# Shaping a minibinder for a carboxylesterase surface

A protein surface that mixes charged and oily side chains poses an awkward chemical problem: a binder must cover the oily patches without cutting charges off from water and leaving them unpaired. The site here, on pimeloyl-ACP methyl ester carboxylesterase from Alphaproteobacteria, is such a surface.

Target sequence: MQHAPMTLEKWSKCGKYFEWQDHHVYYQRGGSGEVLLTLHGFPTCSWDWAWVARDLIKDFHMIVPDLLDYGRSLNSRKKTCSIMDQADMLEALMAHREAGEAHILAHDVGDTVTQELLARQNEGKLSFRIKSVLFLNGGMLPHLHRPRTVQTLLAGKAGPLIARSASKKKFLTGFADVFGPNTRPSGALLEEFWPAMLGVNGRGAFARRIRYMHERLEHANRWVGALKQTIAPMMLINGLADPVSGAHAADGIEREIGMKVVRLPGIGHFPQIEAPETIVELVHQFQDCIVKNGYVQPSPLKHSAWVK

The starting design was a three-helix minibinder of 69 residues: DEYRERQQEKRDELYDYLSELERRLDEGDLSDEEYDRRVEEARRQMRQIDPDDYDLEDLHRQYDEEQRR

All structures and outcomes below are a model's predictions, not measurements. Each mutant was built on and compared with the baseline, the best design up to that point.

## Mutant 1: D to A at position 32

In the binder's second helix, D32 formed a salt bridge with target R164. Changing it to alanine was predicted to reduce affinity, so aspartate stayed. The mutant could not be placed reliably on the target, perhaps because it had lost a useful negative charge.

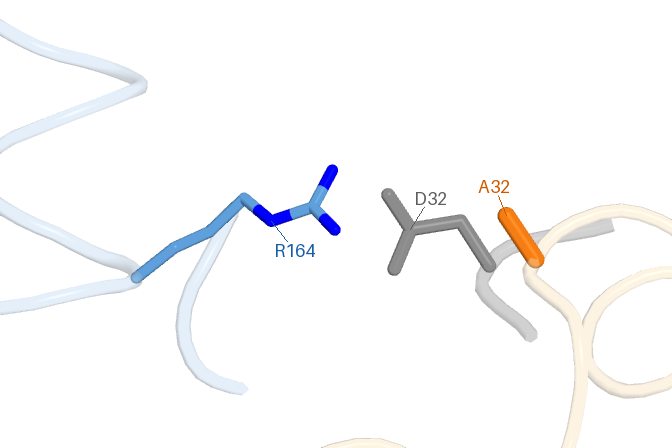
D to A at position 32 near target R164, overlaid on the earlier pose, with the old side chain gray, the new one orange and target residues blue. These views use one predicted model apiece and draw its polar contacts as dashes; only those that persist from model to model count as bonds in the text.

## Mutant 2: Q to K at position 8

Binder Q8, in the first helix, had no lasting partner. With lysine there, predicted binding resembled that of the baseline, which was retained. The lysine rested against target C14 and the binder shifted, making gains and losses that apparently cancelled.

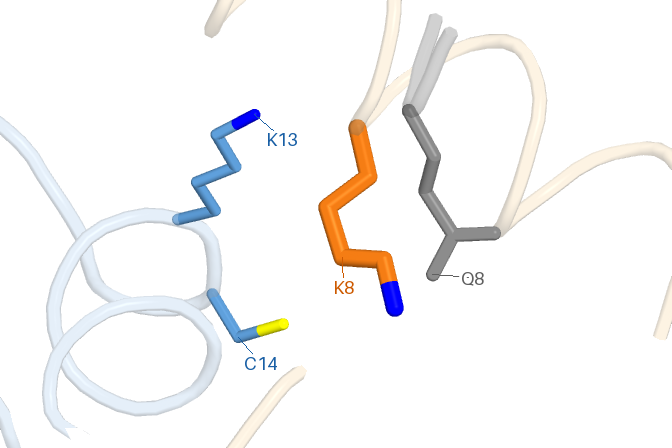
Q to K at position 8, with target K13 and C14.

## Mutant 3: D to W at position 64

In the third helix, binder D64 paired with target R54. Tryptophan weakened predicted binding and was dropped. No dependable structure emerged, but a bulky neutral ring was probably a poor substitute for that salt bridge.

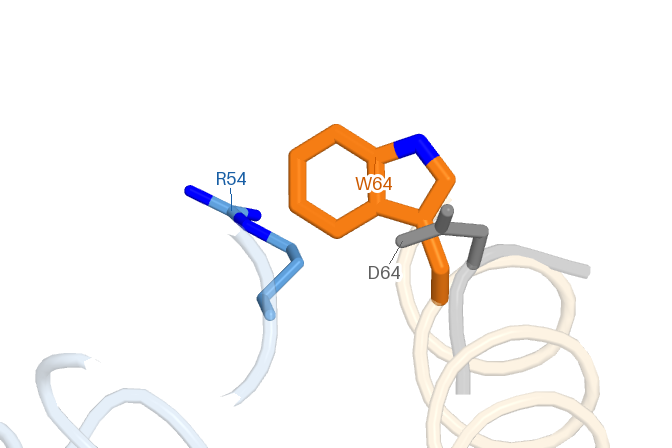
D to W at position 64, with target R54.

## Mutant 4: D to N at position 26

Binder D26, in the first helix, made a salt bridge with target R203. The computed effect of asparagine was a reduction in binding, so the baseline stood. The amide found no steady partner and the binder moved, suggesting that the charge had helped position it.

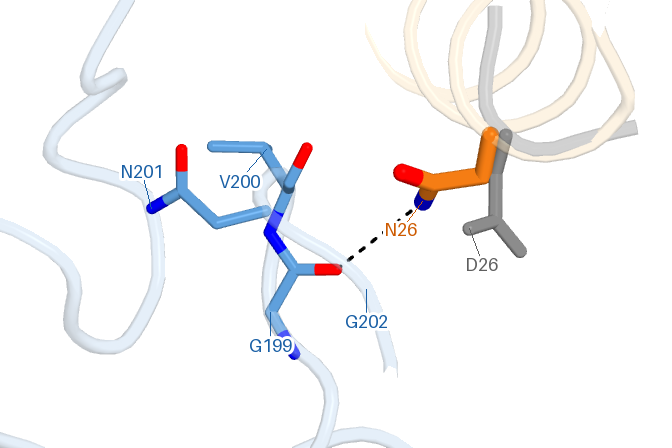
D to N at position 26 near target G199 to G202, with the old binder overlaid on the new pose.

## Mutant 5: L to M at position 18, E to D at position 22

Along the first helix, binder L18 touched target V200, and binder E22 touched target L198. The double mutant was predicted to bind worse and was discarded. Its placement was too uncertain to explain the loss, and neither change could be blamed alone.

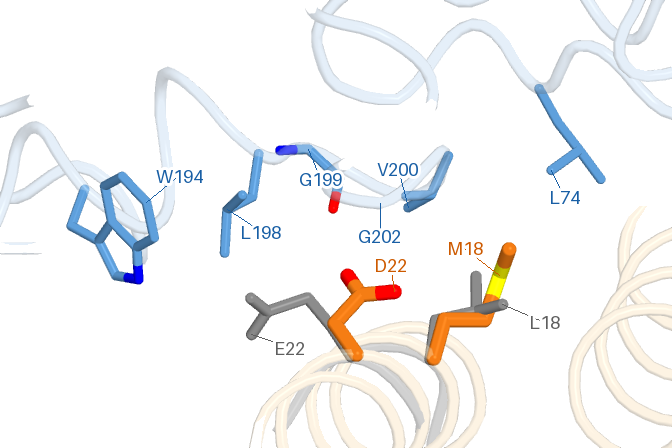
L to M at position 18 and E to D at position 22, overlaid on the earlier pose near target L74, L198 and V200.

## Mutant 6: Y to F at position 15, D to E at position 32

Binder Y15 lay against target Y17 and R72, hydrogen bonding to the former, while binder D32 paired with target R164. According to the model, this mutant probably bound more strongly, and both changes entered the baseline.

The phenylalanine contacted target Y17, R72, L74 and V200, and the glutamate paired with target R77. Broader nonpolar contact or the longer acid's reach could have been responsible.

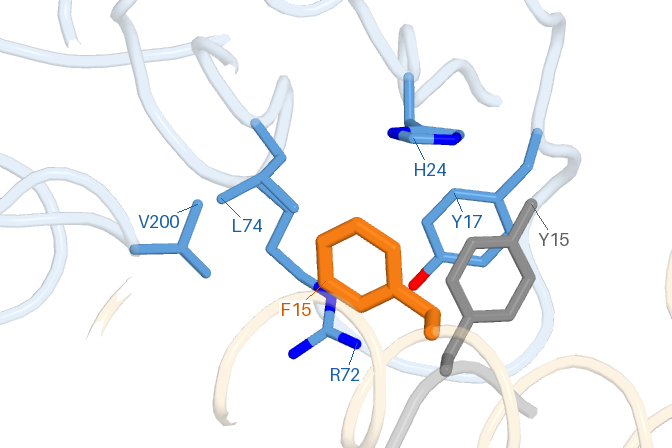
Y to F at position 15 among target Y17, R72, L74 and V200, with the old binder overlaid on the new pose.

## Mutant 7: L to K at position 18

Binder L18 now leaned on target H24. Lysine was predicted to reduce affinity sharply and was rejected. The model found no convincing arrangement, plausibly because a charge was costly where leucine had made nonpolar contact.

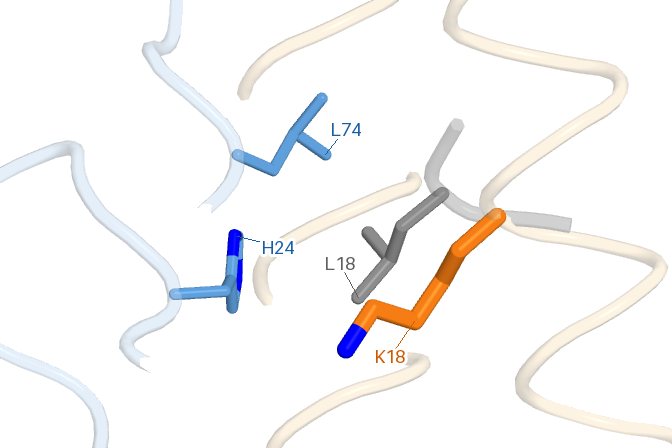
L to K at position 18, overlaid on the earlier pose near target H24 and L74.

## Mutant 8: E to R at position 22

Binder E22 touched target L74 and S76 and hydrogen bonded to the backbone of target R77. With arginine, predicted binding surpassed that of the baseline, and the change was kept.

The arginine hydrogen bonded to the backbone of target N201. Binder L18 also returned to target V200, and binder S19 bonded to the backbone of target G199. This hold on the loop seemingly outweighed repulsion from nearby target R208.

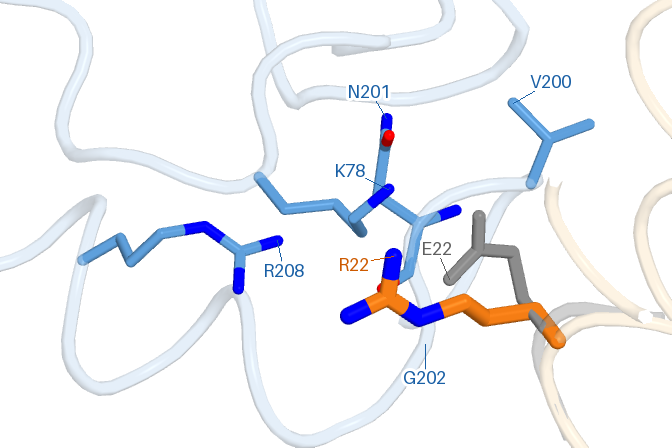
E to R at position 22 near target V200, N201 and R208, with the old binder overlaid on the new pose.

## Mutant 9: L to M at position 56, E to D at position 57

In the third helix, binder L56 nestled among target W11, C14, Q28, R29, G30 and I57, while binder E57 touched target G31 and I57. Together the changes weakened modelled binding, and neither was kept.

Methionine reached target M62 but left C14 and Q28, while aspartate bonded to the backbone of target G31 but left I57. Either change may have loosened the fit.

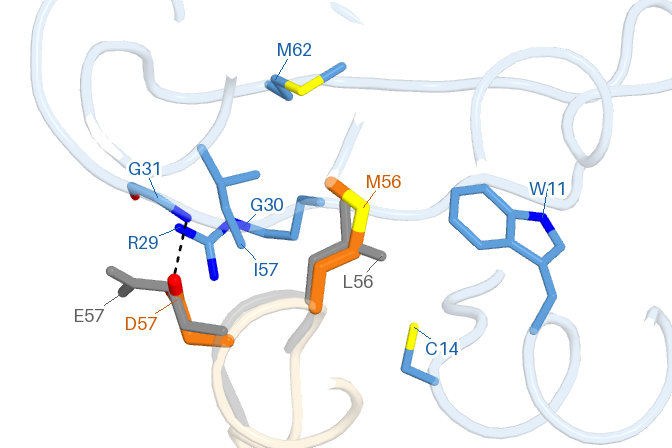
L to M at position 56 and E to D at position 57, with target W11, C14, G31, I57 and M62.

## Mutant 10: L to E at position 18, R to K at position 43

Binder L18 contacted target V200. In the second helix, binder R43 paired with target E19 and also met D22, L74 and S76. The predicted effect was a large reduction in binding, so the baseline held.

The glutamate paired with target R72, but the lysine lost target E19 and sat near that same positive R72. Hydrogen bonds to target G199 and N201 vanished too. Both changes may have contributed.

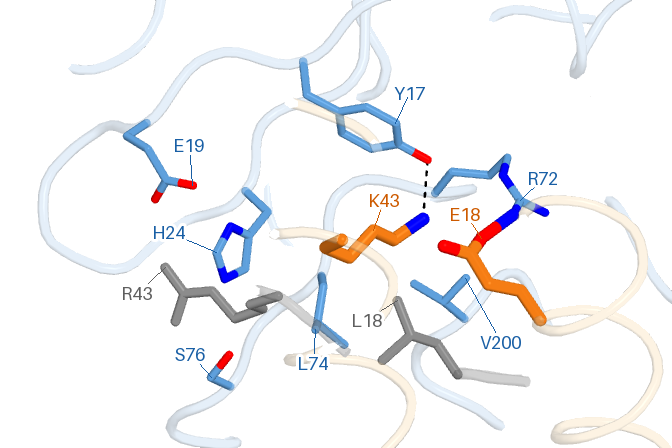
L to E at position 18 and R to K at position 43, with target Y17, E19, R72 and V200.

## Mutant 11: R to L at position 11

Binder R11, in the first helix, hydrogen bonded to the backbone of target K13. The leucine mutant was predicted to bind far better and became the baseline.

Leucine settled against target Y17. Meanwhile, binder Q8 gained hydrogen bonds to target G15 and K16, and binder D16 paired with target R72. Covering the aromatic ring with a compact, oily side chain probably seated the whole helix better.

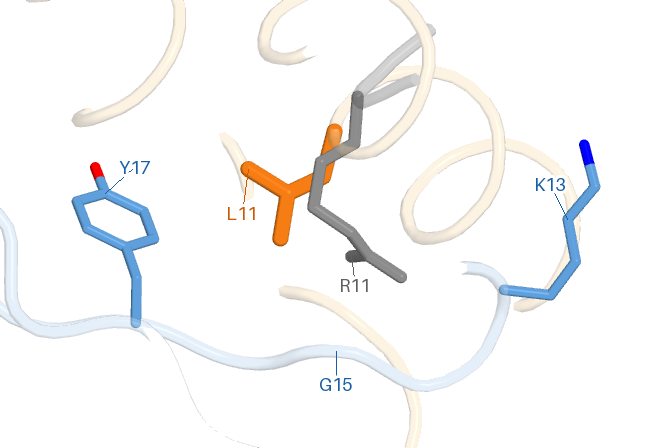
R to L at position 11, with target K13, G15 and Y17.

## Mutant 12: L to Y at position 18

Binder L18 still rested on target V200. The tyrosine mutant was expected to bind much less strongly and was set aside. Its ring kept that contact and added target H24 and L74, although binder Q8 and R43 each lost a polar interaction. The extra bulk may have disturbed its neighbours, but the contacts did not fully explain so large a loss.

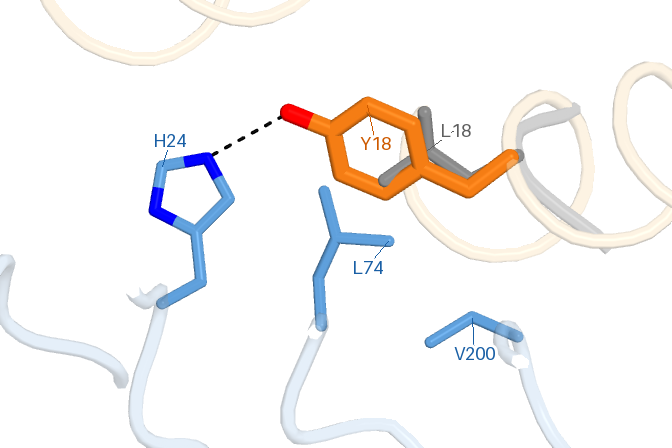
L to Y at position 18, with target H24, L74 and V200.

## Mutant 13: E to R at position 32

Binder E32 now formed a salt bridge with target K78. Reversing the charge was predicted to reduce affinity greatly, so glutamate remained. Arginine only grazed target S76, R77 and K78. As with alanine earlier, the likely problem was losing an acid that faced basic target residues.

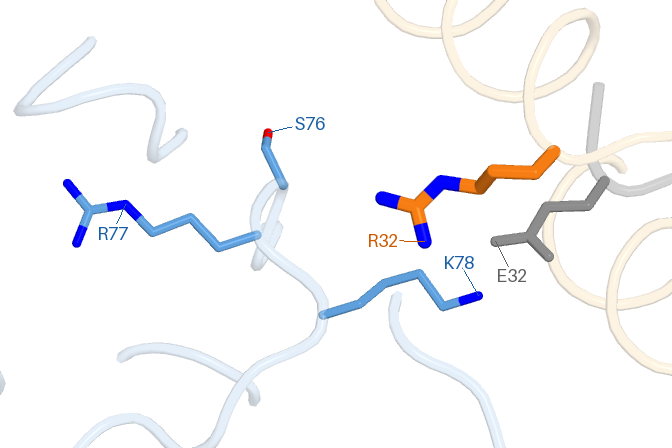
E to R at position 32, with target S76, R77 and K78.

## Mutant 14: F to I at position 15

Binder F15 sat against target Y17, Y26 and R72. With isoleucine, computed binding trailed far behind the baseline, and the change was dropped. Isoleucine kept target Y17 but traded the others for H24, L74 and V200, while binder L18 slipped off target V200. A branched side chain probably could not fill the space as a flat ring did.

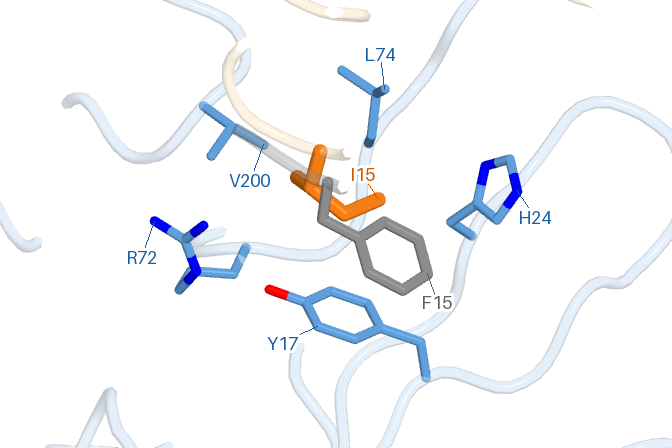
F to I at position 15 near target Y17, H24, R72 and V200, with the old binder overlaid on the new pose.

## Mutant 15: R to E at position 43

Binder R43 made salt bridges with target E19 and D22 and a hydrogen bond with target H24. Glutamate weakened predicted binding and was not adopted. It hydrogen bonded to target H24 and S76, which presumably could not make up for the lost charge pairs.

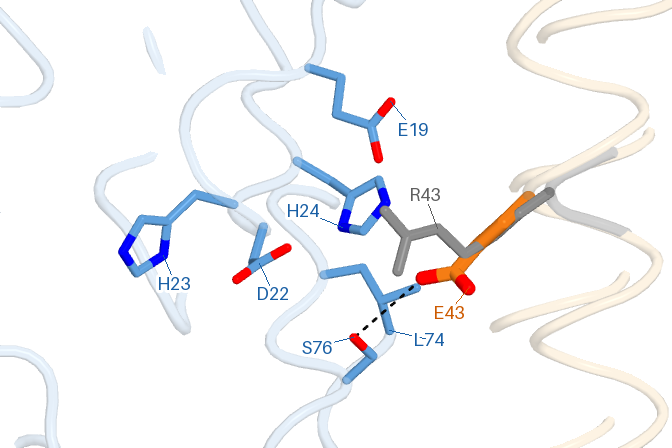
R to E at position 43, with target E19, D22, H24 and S76.

## Mutant 16: M to F at position 46

In the second helix, binder M46 touched target Y17 and H24, its backbone hydrogen bonding to the tyrosine. The modelled effect of phenylalanine was a steep reduction in binding, so methionine stayed.

The ring touched both residues, but the hydrogen bond disappeared, and binder R43 lost its salt bridge to target D22. A rigid ring may have crowded a spot where methionine could bend.

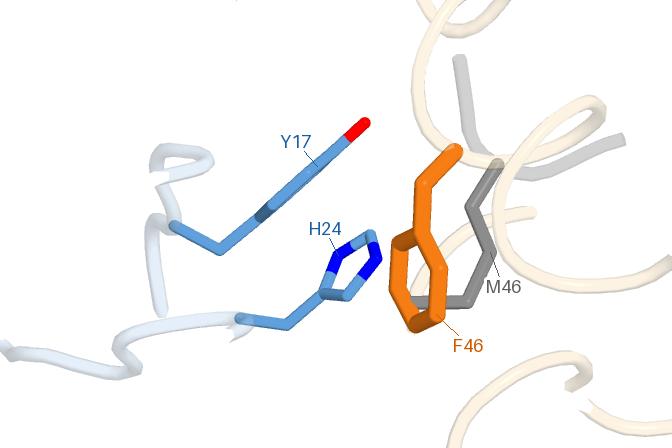
M to F at position 46, with target Y17 and H24.

## The final design

Mutant 11 was the best overall and was predicted to bind far better than the start. It carried R to L at position 11, Y to F at position 15, E to R at position 22 and D to E at position 32.

Final sequence: DEYRERQQEKLDELFDYLSELRRRLDEGDLSEEEYDRRVEEARRQMRQIDPDDYDLEDLHRQYDEEQRR

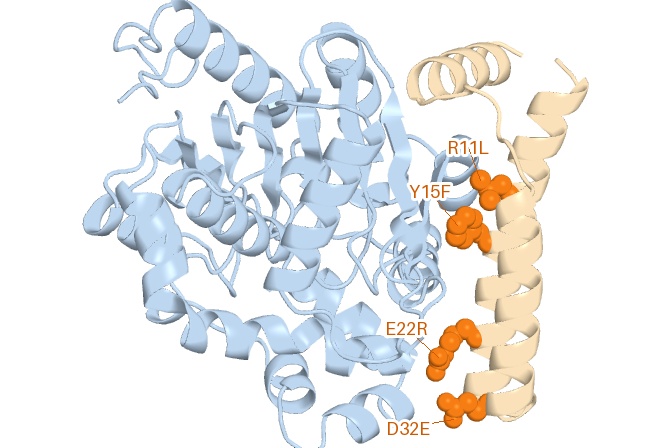
The final complex, with the target pale blue, the binder pale orange and the changed side chains as orange spheres.

## What this target wants from a binder

The predictions favored a closely fitted nonpolar face: binder L11, F15 and M46 around target Y17, and binder L18 against target V200. Shape mattered, since isoleucine at 15, phenylalanine at 46, and tyrosine or lysine at 18 all fared much worse.

Around that face, the model preferred an acid at binder position 32 near target K78, arginine at 43 for target E19 and D22, and arginine at 22 for the backbone of target N201. It also favored keeping binder D26 and D64. In the third helix, binder L56, L59, H60 and Y63 covered the region around target M6, W11 and I57, though none was tested alone.

The predictions argued against neutralizing or reversing paired charges, and against adding charge or bulk to the nonpolar face, even when doing so created new contacts.